# Reading a nanobody interface with an acylphosphatase

The target is an acylphosphatase from Rhodobacterales, possibly a single domain of the protein.

Target sequence: MTRAADPDPFRPAGAVPLLITGSLADDGFLDWIRHRAGVLDLQAEIRRLSPTAIRVTVAGPDPLIWAMEAACSLGPAGVLVEDIAREPRQ

Starting nanobody: QVQLVETGGGLVQAGGSLRLSCATSGFLTISSLPGWYRQAPGKERELVASILLNGFIRYADSVKGRFTISRDNAKNTISLEMNSLKPDDTAVYYCNILDLDTGEWDNWGQGTQVTVSS

Backbone model:
């Protein structure tokens, strides 16, 4: 098996903010997100906006950022992820 | 150790169609993220399409509406149907599977060459 990420000289020129919405109040969900980002070798800043919205700003190779979106769509037990969207950012 | 084998490439005129296929050597789980990637000479490998068992599908913006990814779990295959091909689609195409639980890729295969002539 090879590592999930190779260096990408054209990434990360900027961070990609992901907005996760749904029923997200579970206390362990932020730690789950942090663990998932670590597994994918992404840098992540996580901000809970409300019990129904979390912003995860990720940096790394684009295929792995896409993988992070896919992973969040599964979610752990205890939450219901209804939508994941990339927010426009610089 | 899993090796992925891509088939279906070839030379095609612009506007034509090809169907790529990838045989996986293991069963796919809910956390398996199979996808198609491509690499043109002098460029970085890029995501073309990926598909998760729960129905989550991503296409690169450059291929949306023209390419379709699908999976056949009974045959352990992942397919990419490519329509309305353009010269910019010329590349070696690879399939791979990322395990979302471990962050590990399968071993990359040799890929299949797609060449689109104008």

All structures here are models, so every effect on binding is computed rather than measured. Numbering runs sequentially along each chain, with no antibody scheme.

The starting binder rests mainly on a helical surface. Its I30 and L33 (CDR1), L52 (CDR2) and L100 (CDR3) cover a nonpolar patch of target A67, A70, A71 and L74. In CDR2, N54 hydrogen-bonds to target S73, F56 lies over target E69, A70 and S73, and R58 lies against target W66 while forming a salt bridge with E69. Framework L47 meets target P63 and W66. CDR3 also reaches target R36, L64 and the N-terminus.

Each candidate makes changes to the baseline, the best binder so far.

## Candidate 1

What follows from R to Y at position 58 and L to M at position 100?

Prediction: The candidate is inferior by the score. Y58 stays against target W66 but has no charge to pair with E69. M100 keeps target A70 and A71 but lets go of A67. Either loss could be responsible.

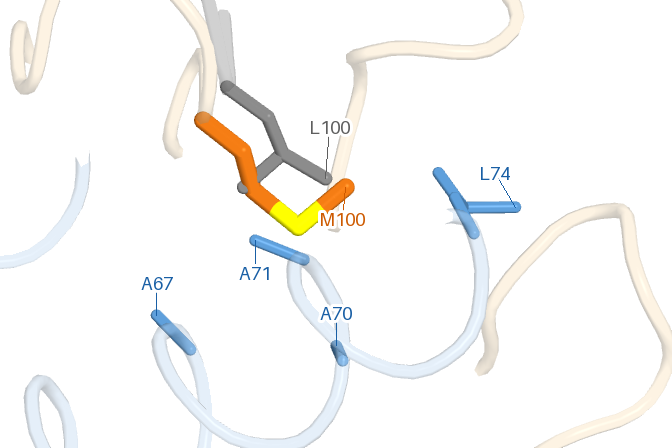
L to M at position 100 beside target A67, A70, A71 and L74, with the old side chain gray, the new one orange and target residues blue. Dashes in these pictures mark polar contacts in a single prediction; some don't hold up in repeat predictions, and the text doesn't count them.

## Candidate 2

How does L to M at position 100 fare with D to S at position 106?

Prediction: The pair is expected to be deleterious. M100 again misses target A67, and binder N54 loses its hydrogen bond to target S73. D106 only grazed target M1, so suspicion falls on methionine, which may fit the alanine patch less snugly than branched leucine.

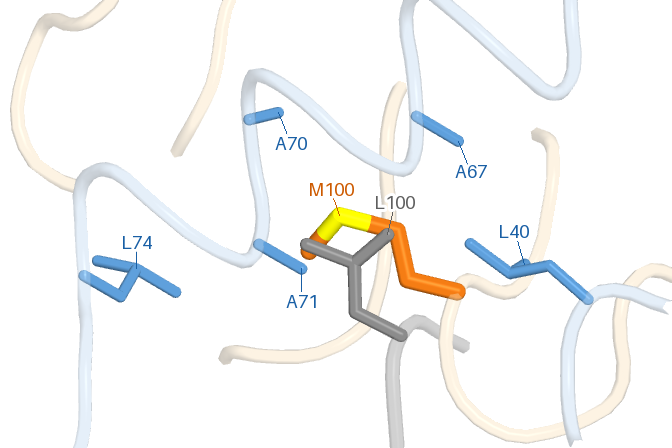
L to M at position 100 near target L40, A67, A70 and A71.

## Candidate 3

What about L to Q at position 52 and F to N at position 56?

Prediction: By the score, this design is inferior. Q52 hydrogen-bonds to target S73 and the A70 backbone but gives up L74. N56 loses most of the ring's contacts, and binder N54 loses its bond to target S73. The new polar bonds apparently fail to repay these losses.

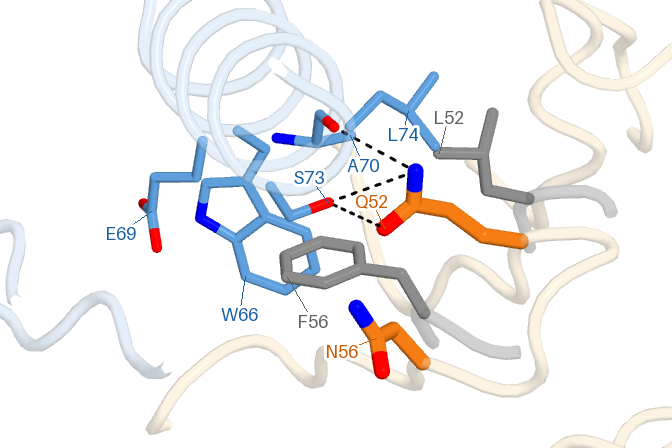
L to Q at position 52 and F to N at position 56, with target E69, A70, S73 and L74.

## Candidate 4

What comes of I to R at position 30 and D to F at position 106?

Prediction: The effect is modelled as roughly neutral. R30 rests on target L74 as isoleucine did, plausibly through its aliphatic stem. F106 finds no lasting contact.

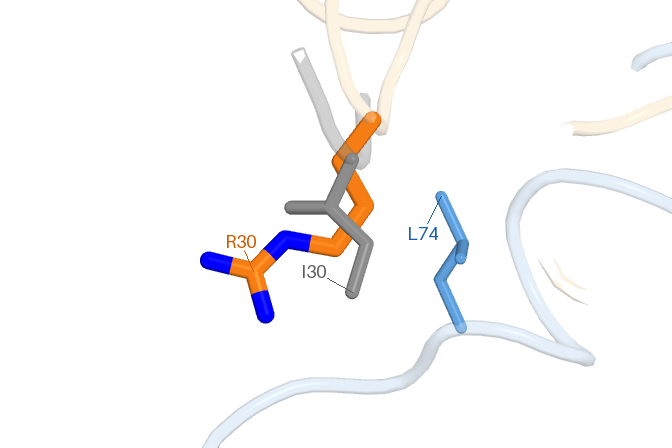
I to R at position 30 beside target L74.

## Candidate 5

How does the binder respond to L to I at position 52 and L to S at position 98?

Prediction: It is far inferior by the score, and no reliable binding pose emerges. L52 had covered target A70 and L74, while L98, in CDR3, had brushed target A4, L40, L64 and A67. Altered branching or lost nonpolar bulk could matter, but there are no new contacts to tell us.

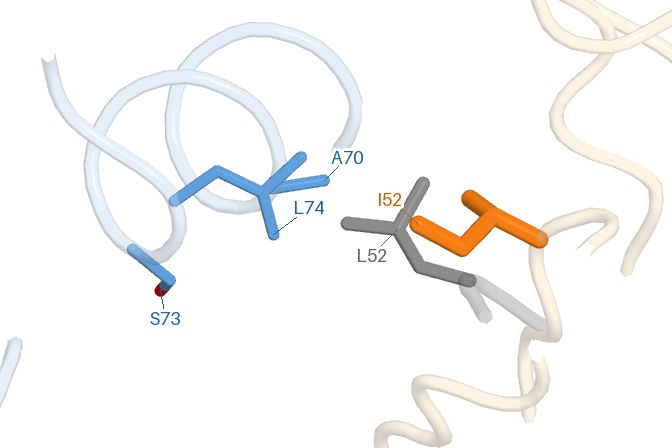
L to I at position 52 near target A70, S73 and L74.

## Candidate 6

What happens with R to W at position 58 and L to W at position 98?

Prediction: These changes are predicted to be strongly deleterious, again leaving the pose uncertain. W58 cannot reproduce the salt bridge to target E69, and W98 may be too bulky for the space by target L40 and L64. Both explanations are conjecture.

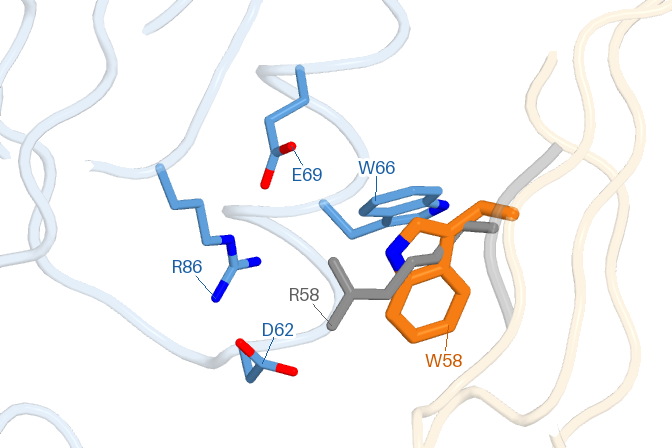
R to W at position 58, overlaid on the earlier design's pose, with target W66, E69 and R86.

## Candidate 7

Where do S to E at position 31 and D to G at position 106 lead?

Prediction: The candidate is superior by the score. S31, in CDR1, only skimmed target L74, whereas the longer, negative E31 forms a salt bridge with target R36. G106 has no steady contact, making the bridge the likelier cause, though it is not tested alone. Both changes enter the baseline.

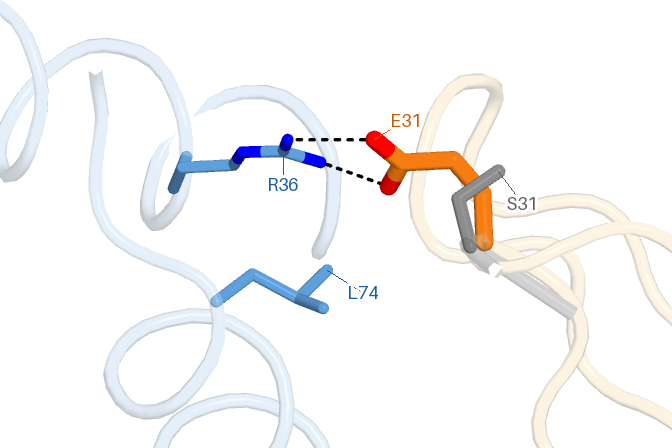
S to E at position 31 with target R36 and L74.

## Candidate 8

What results from R to G at position 58 and L to M at position 100?

Prediction: The computed effect is deleterious. With no side chain, G58 loses the bridge to target E69 and nearly all contact with W66. M100 once more leaves target A67 uncovered.

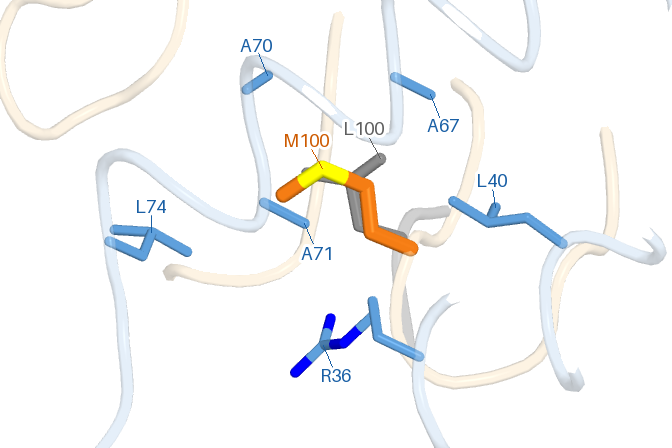
L to M at position 100 among target R36, A67, A70 and A71.

## Candidate 9

How do F to T at position 56 and L to V at position 98 compare?

Prediction: They are about level by the score, so the baseline stays. T56 loses the ring's contacts with target E69, A70 and S73, and V98 remains marginal. Binder D101 gains a bridge to target R36, but binder I30, N54 and L100 each lose an interaction. The contacts do not explain the tie, which suggests F56 is not indispensable.

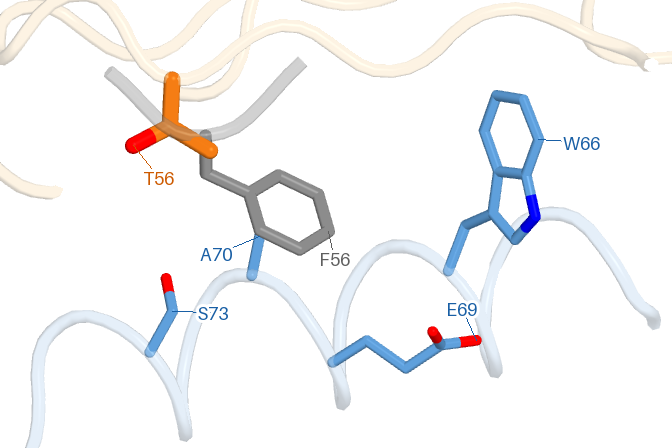
F to T at position 56 near target E69, A70 and S73.

## Candidate 10

What do R to L at position 58 and L to V at position 100 produce?

Prediction: The design is markedly inferior by the score. L58 touches target W66 and E69 but offers no charge. The shorter V100 loses target A70 and the backbone hydrogen bond to R36. A bridge from binder D101 to target R36 evidently does not compensate.

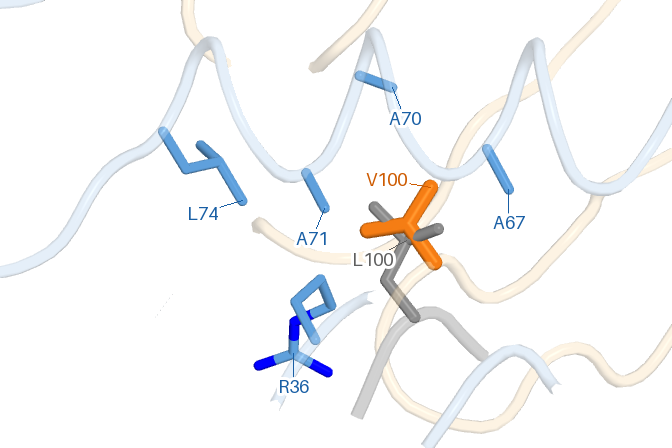
L to V at position 100 with target R36, A67, A70 and A71.

## Candidate 11

What is the effect of L to V at position 33 and D to S at position 101?

Prediction: It is expected to be highly deleterious. V33 no longer reaches target A67 and A70, probably exposing part of the nonpolar patch. D101 was only loosely in touch with target R36 and V39, but serine removes a negative charge near that arginine, which may also count.

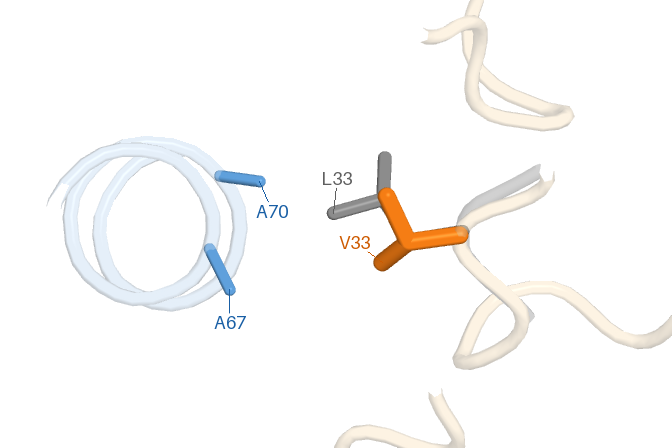
L to V at position 33 facing target A67 and A70.

## Candidate 12

What about L to F at position 98 and G to A at position 103?

Prediction: The pair is predicted to be beneficial. F98 turns glancing contacts with target L40, L64 and A67 into close packing, and the methyl of A103 settles against target V39 and L40. Filling this hydrophobic region plausibly outweighs losses elsewhere, including the backbone bond from binder L100 to target R36. Credit cannot be divided, and both changes join the baseline.

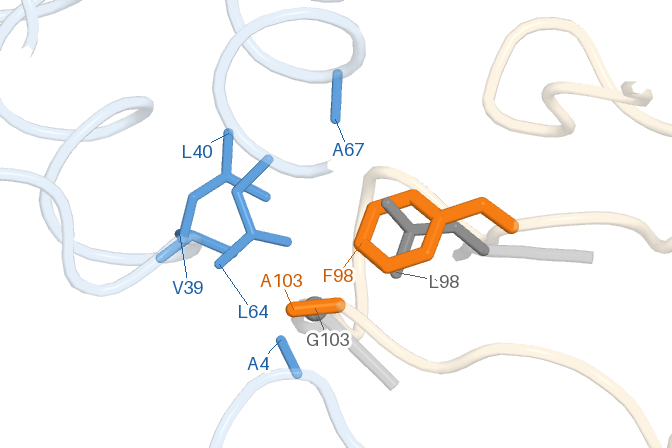
L to F at position 98 and G to A at position 103, with target V39, L40, L64 and A67.

## Candidate 13

How do W to Y at position 105 and G to S at position 106 turn out?

Prediction: The modelled result is close to neutral, and neither is kept. W105 lay against target F10 and P63. Y105 instead meets target A4 and forms a backbone hydrogen bond with T2, perhaps an even trade. S106 just brushes target M1.

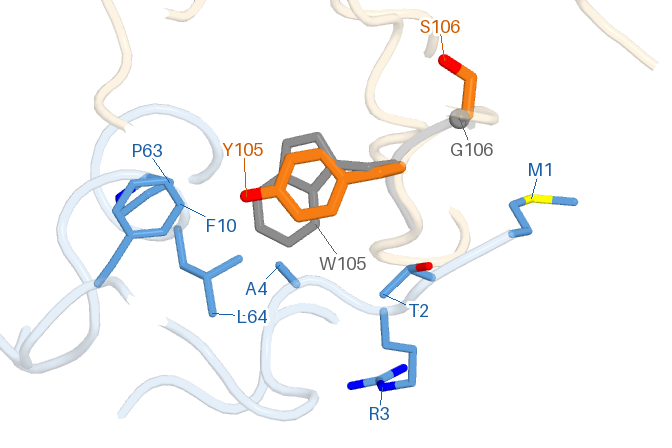
W to Y at position 105 and G to S at position 106, near target T2, A4, F10 and P63.

## Candidate 14

What if P to F at position 34 accompanies W to Y at position 105?

Prediction: By the score, the candidate is superior, and both changes carry forward. Y105 keeps target F10 but loses P63, while binder F56 gains target I84. Position 34 has no steady target contact before or after. Replacing proline might reshape CDR1, but the contacts do not clearly explain the gain.

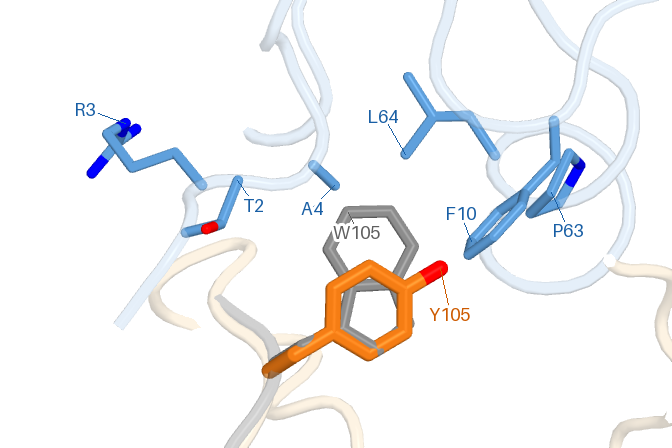
W to Y at position 105 near target F10, P63 and L64.

## Candidate 15

What follows from F to W at position 56 and R to L at position 58?

Prediction: The changes are computed to be deleterious. W56 keeps target S73 and I84 but trades E69 and A70 for E82 and D83. L58 avoids the like charge of target R86, yet forfeits the bridge to E69, which may matter more.

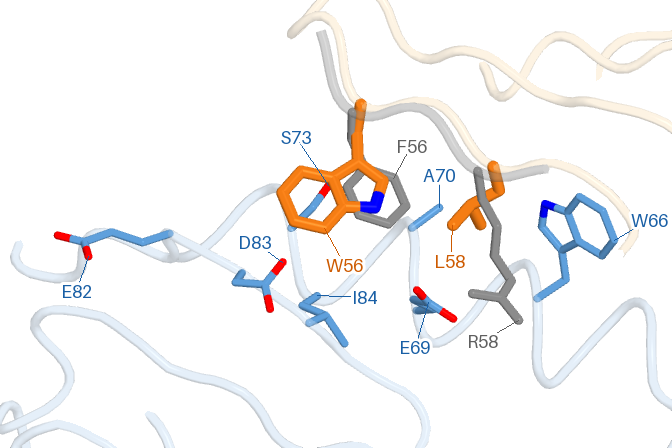
F to W at position 56 and R to L at position 58, with target W66, E69, S73 and I84.

## Candidate 16

How does R to L at position 58 fare with F to N at position 98?

Prediction: This design is far inferior by the score. The bridge to target E69 disappears, and small, polar N98 gives up the close packing against target L40, L64 and A67. Binder N54 also loses both bonds to target S73. The steeper fall than in candidate 15 suggests that F98 matters.

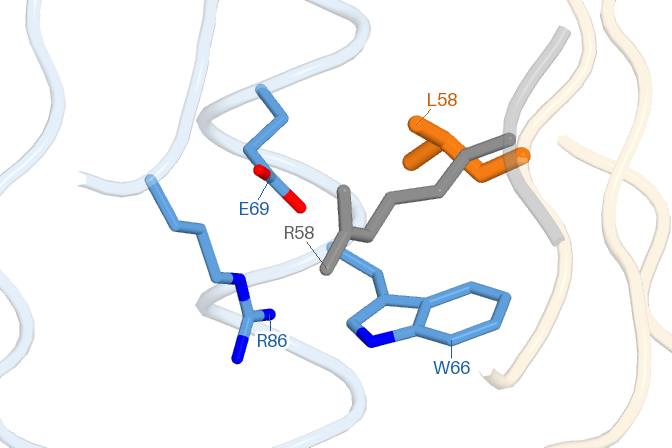
R to L at position 58 beside target W66, E69 and R86.

## Candidate 17

What comes of N to H at position 54 and L to K at position 100?

Prediction: A severely deleterious effect is expected, with no trustworthy pose. N54 had bonded to the side chain and backbone of target S73, which histidine may not manage. Lysine would bring positive charge to target A67, A70 and A71, near R36. Either could disrupt the fit.

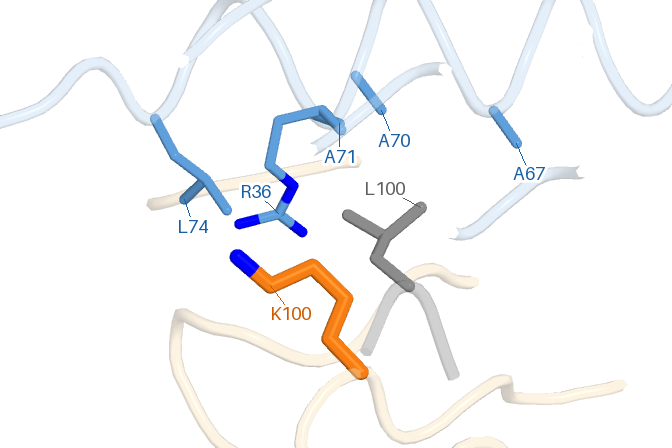
L to K at position 100, overlaid on the earlier design's pose, with target R36, A67, A70 and A71.

## Candidate 18

Where do I to V at position 30 and Y to L at position 59 leave the binder?

Prediction: It is essentially tied by the score, and the baseline stands. V30 loosens contact with target L74, and position 59 only grazes target W66 either way. Binder Y105 and W108 release target F10. These contacts seem peripheral.

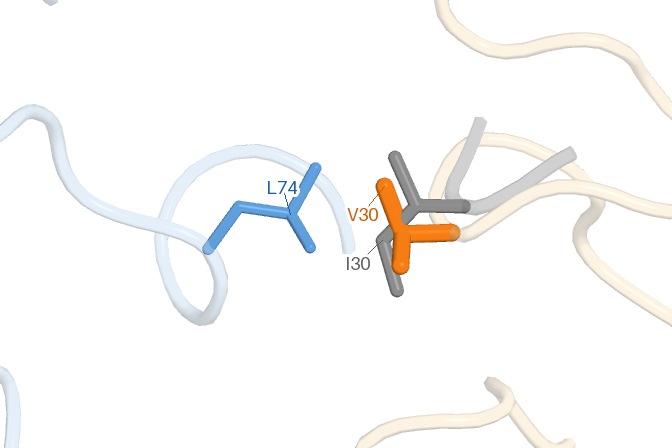
I to V at position 30 beside target L74.

## Candidate 19

What happens with R to Y at position 58 and D to I at position 101?

Prediction: The pair is predicted to be strongly deleterious. Y58 retains target W66 but loses E69 and R86. I101 stays marginal near target R36 and V39, while binder E31 loses its bridge to R36. Losing two salt bridges together is a plausible cause.

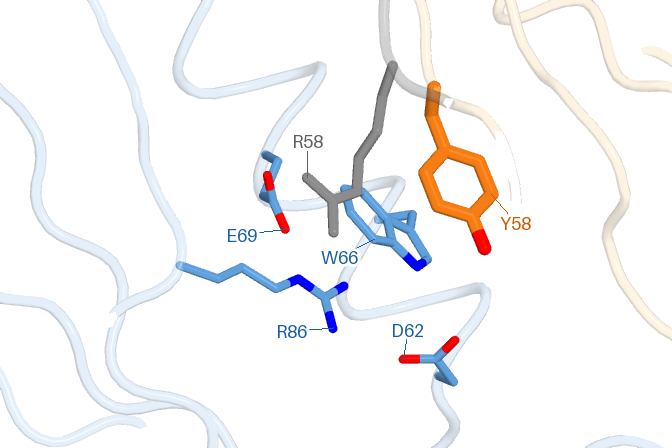
R to Y at position 58 with target W66, E69 and R86.

## The resulting design

Candidate 14 is the overall best, far superior to the start by the score, with a confidently modelled interface. It carries S to E at position 31, P to F at 34, L to F at 98, G to A at 103, W to Y at 105 and D to G at 106.

Final sequence: QVQLVETGGGLVQAGGSLRLSCATSGFLTIESLFGWYRQAPGKERELVASILLNGFIRYADSVKGRFTISRDNAKNTISLEMNSLKPDDTAVYYCNIFDLDTAEYGNWGQGTQVTVSS

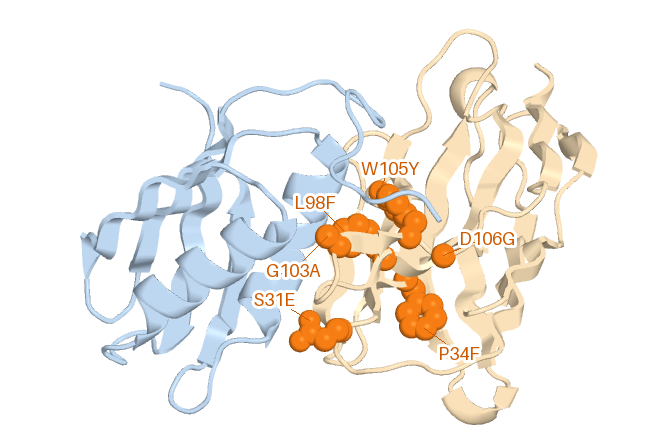
The whole final complex, target pale blue and binder pale orange, with side chains that differ from the start as orange spheres.

## What this target wants

The predictions favor nonpolar coverage of the target's helices. Binder L33, L52 and L100 cover target A67, A70, A71 and L74, and no candidate replacing one matches its baseline. Phenylalanine at binder position 98, introduced with alanine at 103, suits the region around target L40 and L64.

Around this core, the models favor complementary polar partners: binder R58 for target E69, binder E31 for target R36, and binder N54 for target S73. Every candidate lacking R58 is inferior by the score, as are both lacking D101. Binder positions 30, 59 and 106 appear more forgiving.

Because changes come in pairs, these individual preferences remain inferences. The predictions argue against shortening the core leucines, putting polar or charged groups on the alanine patch, placing a small polar residue or tryptophan at binder position 98, and removing the positive charge at 58.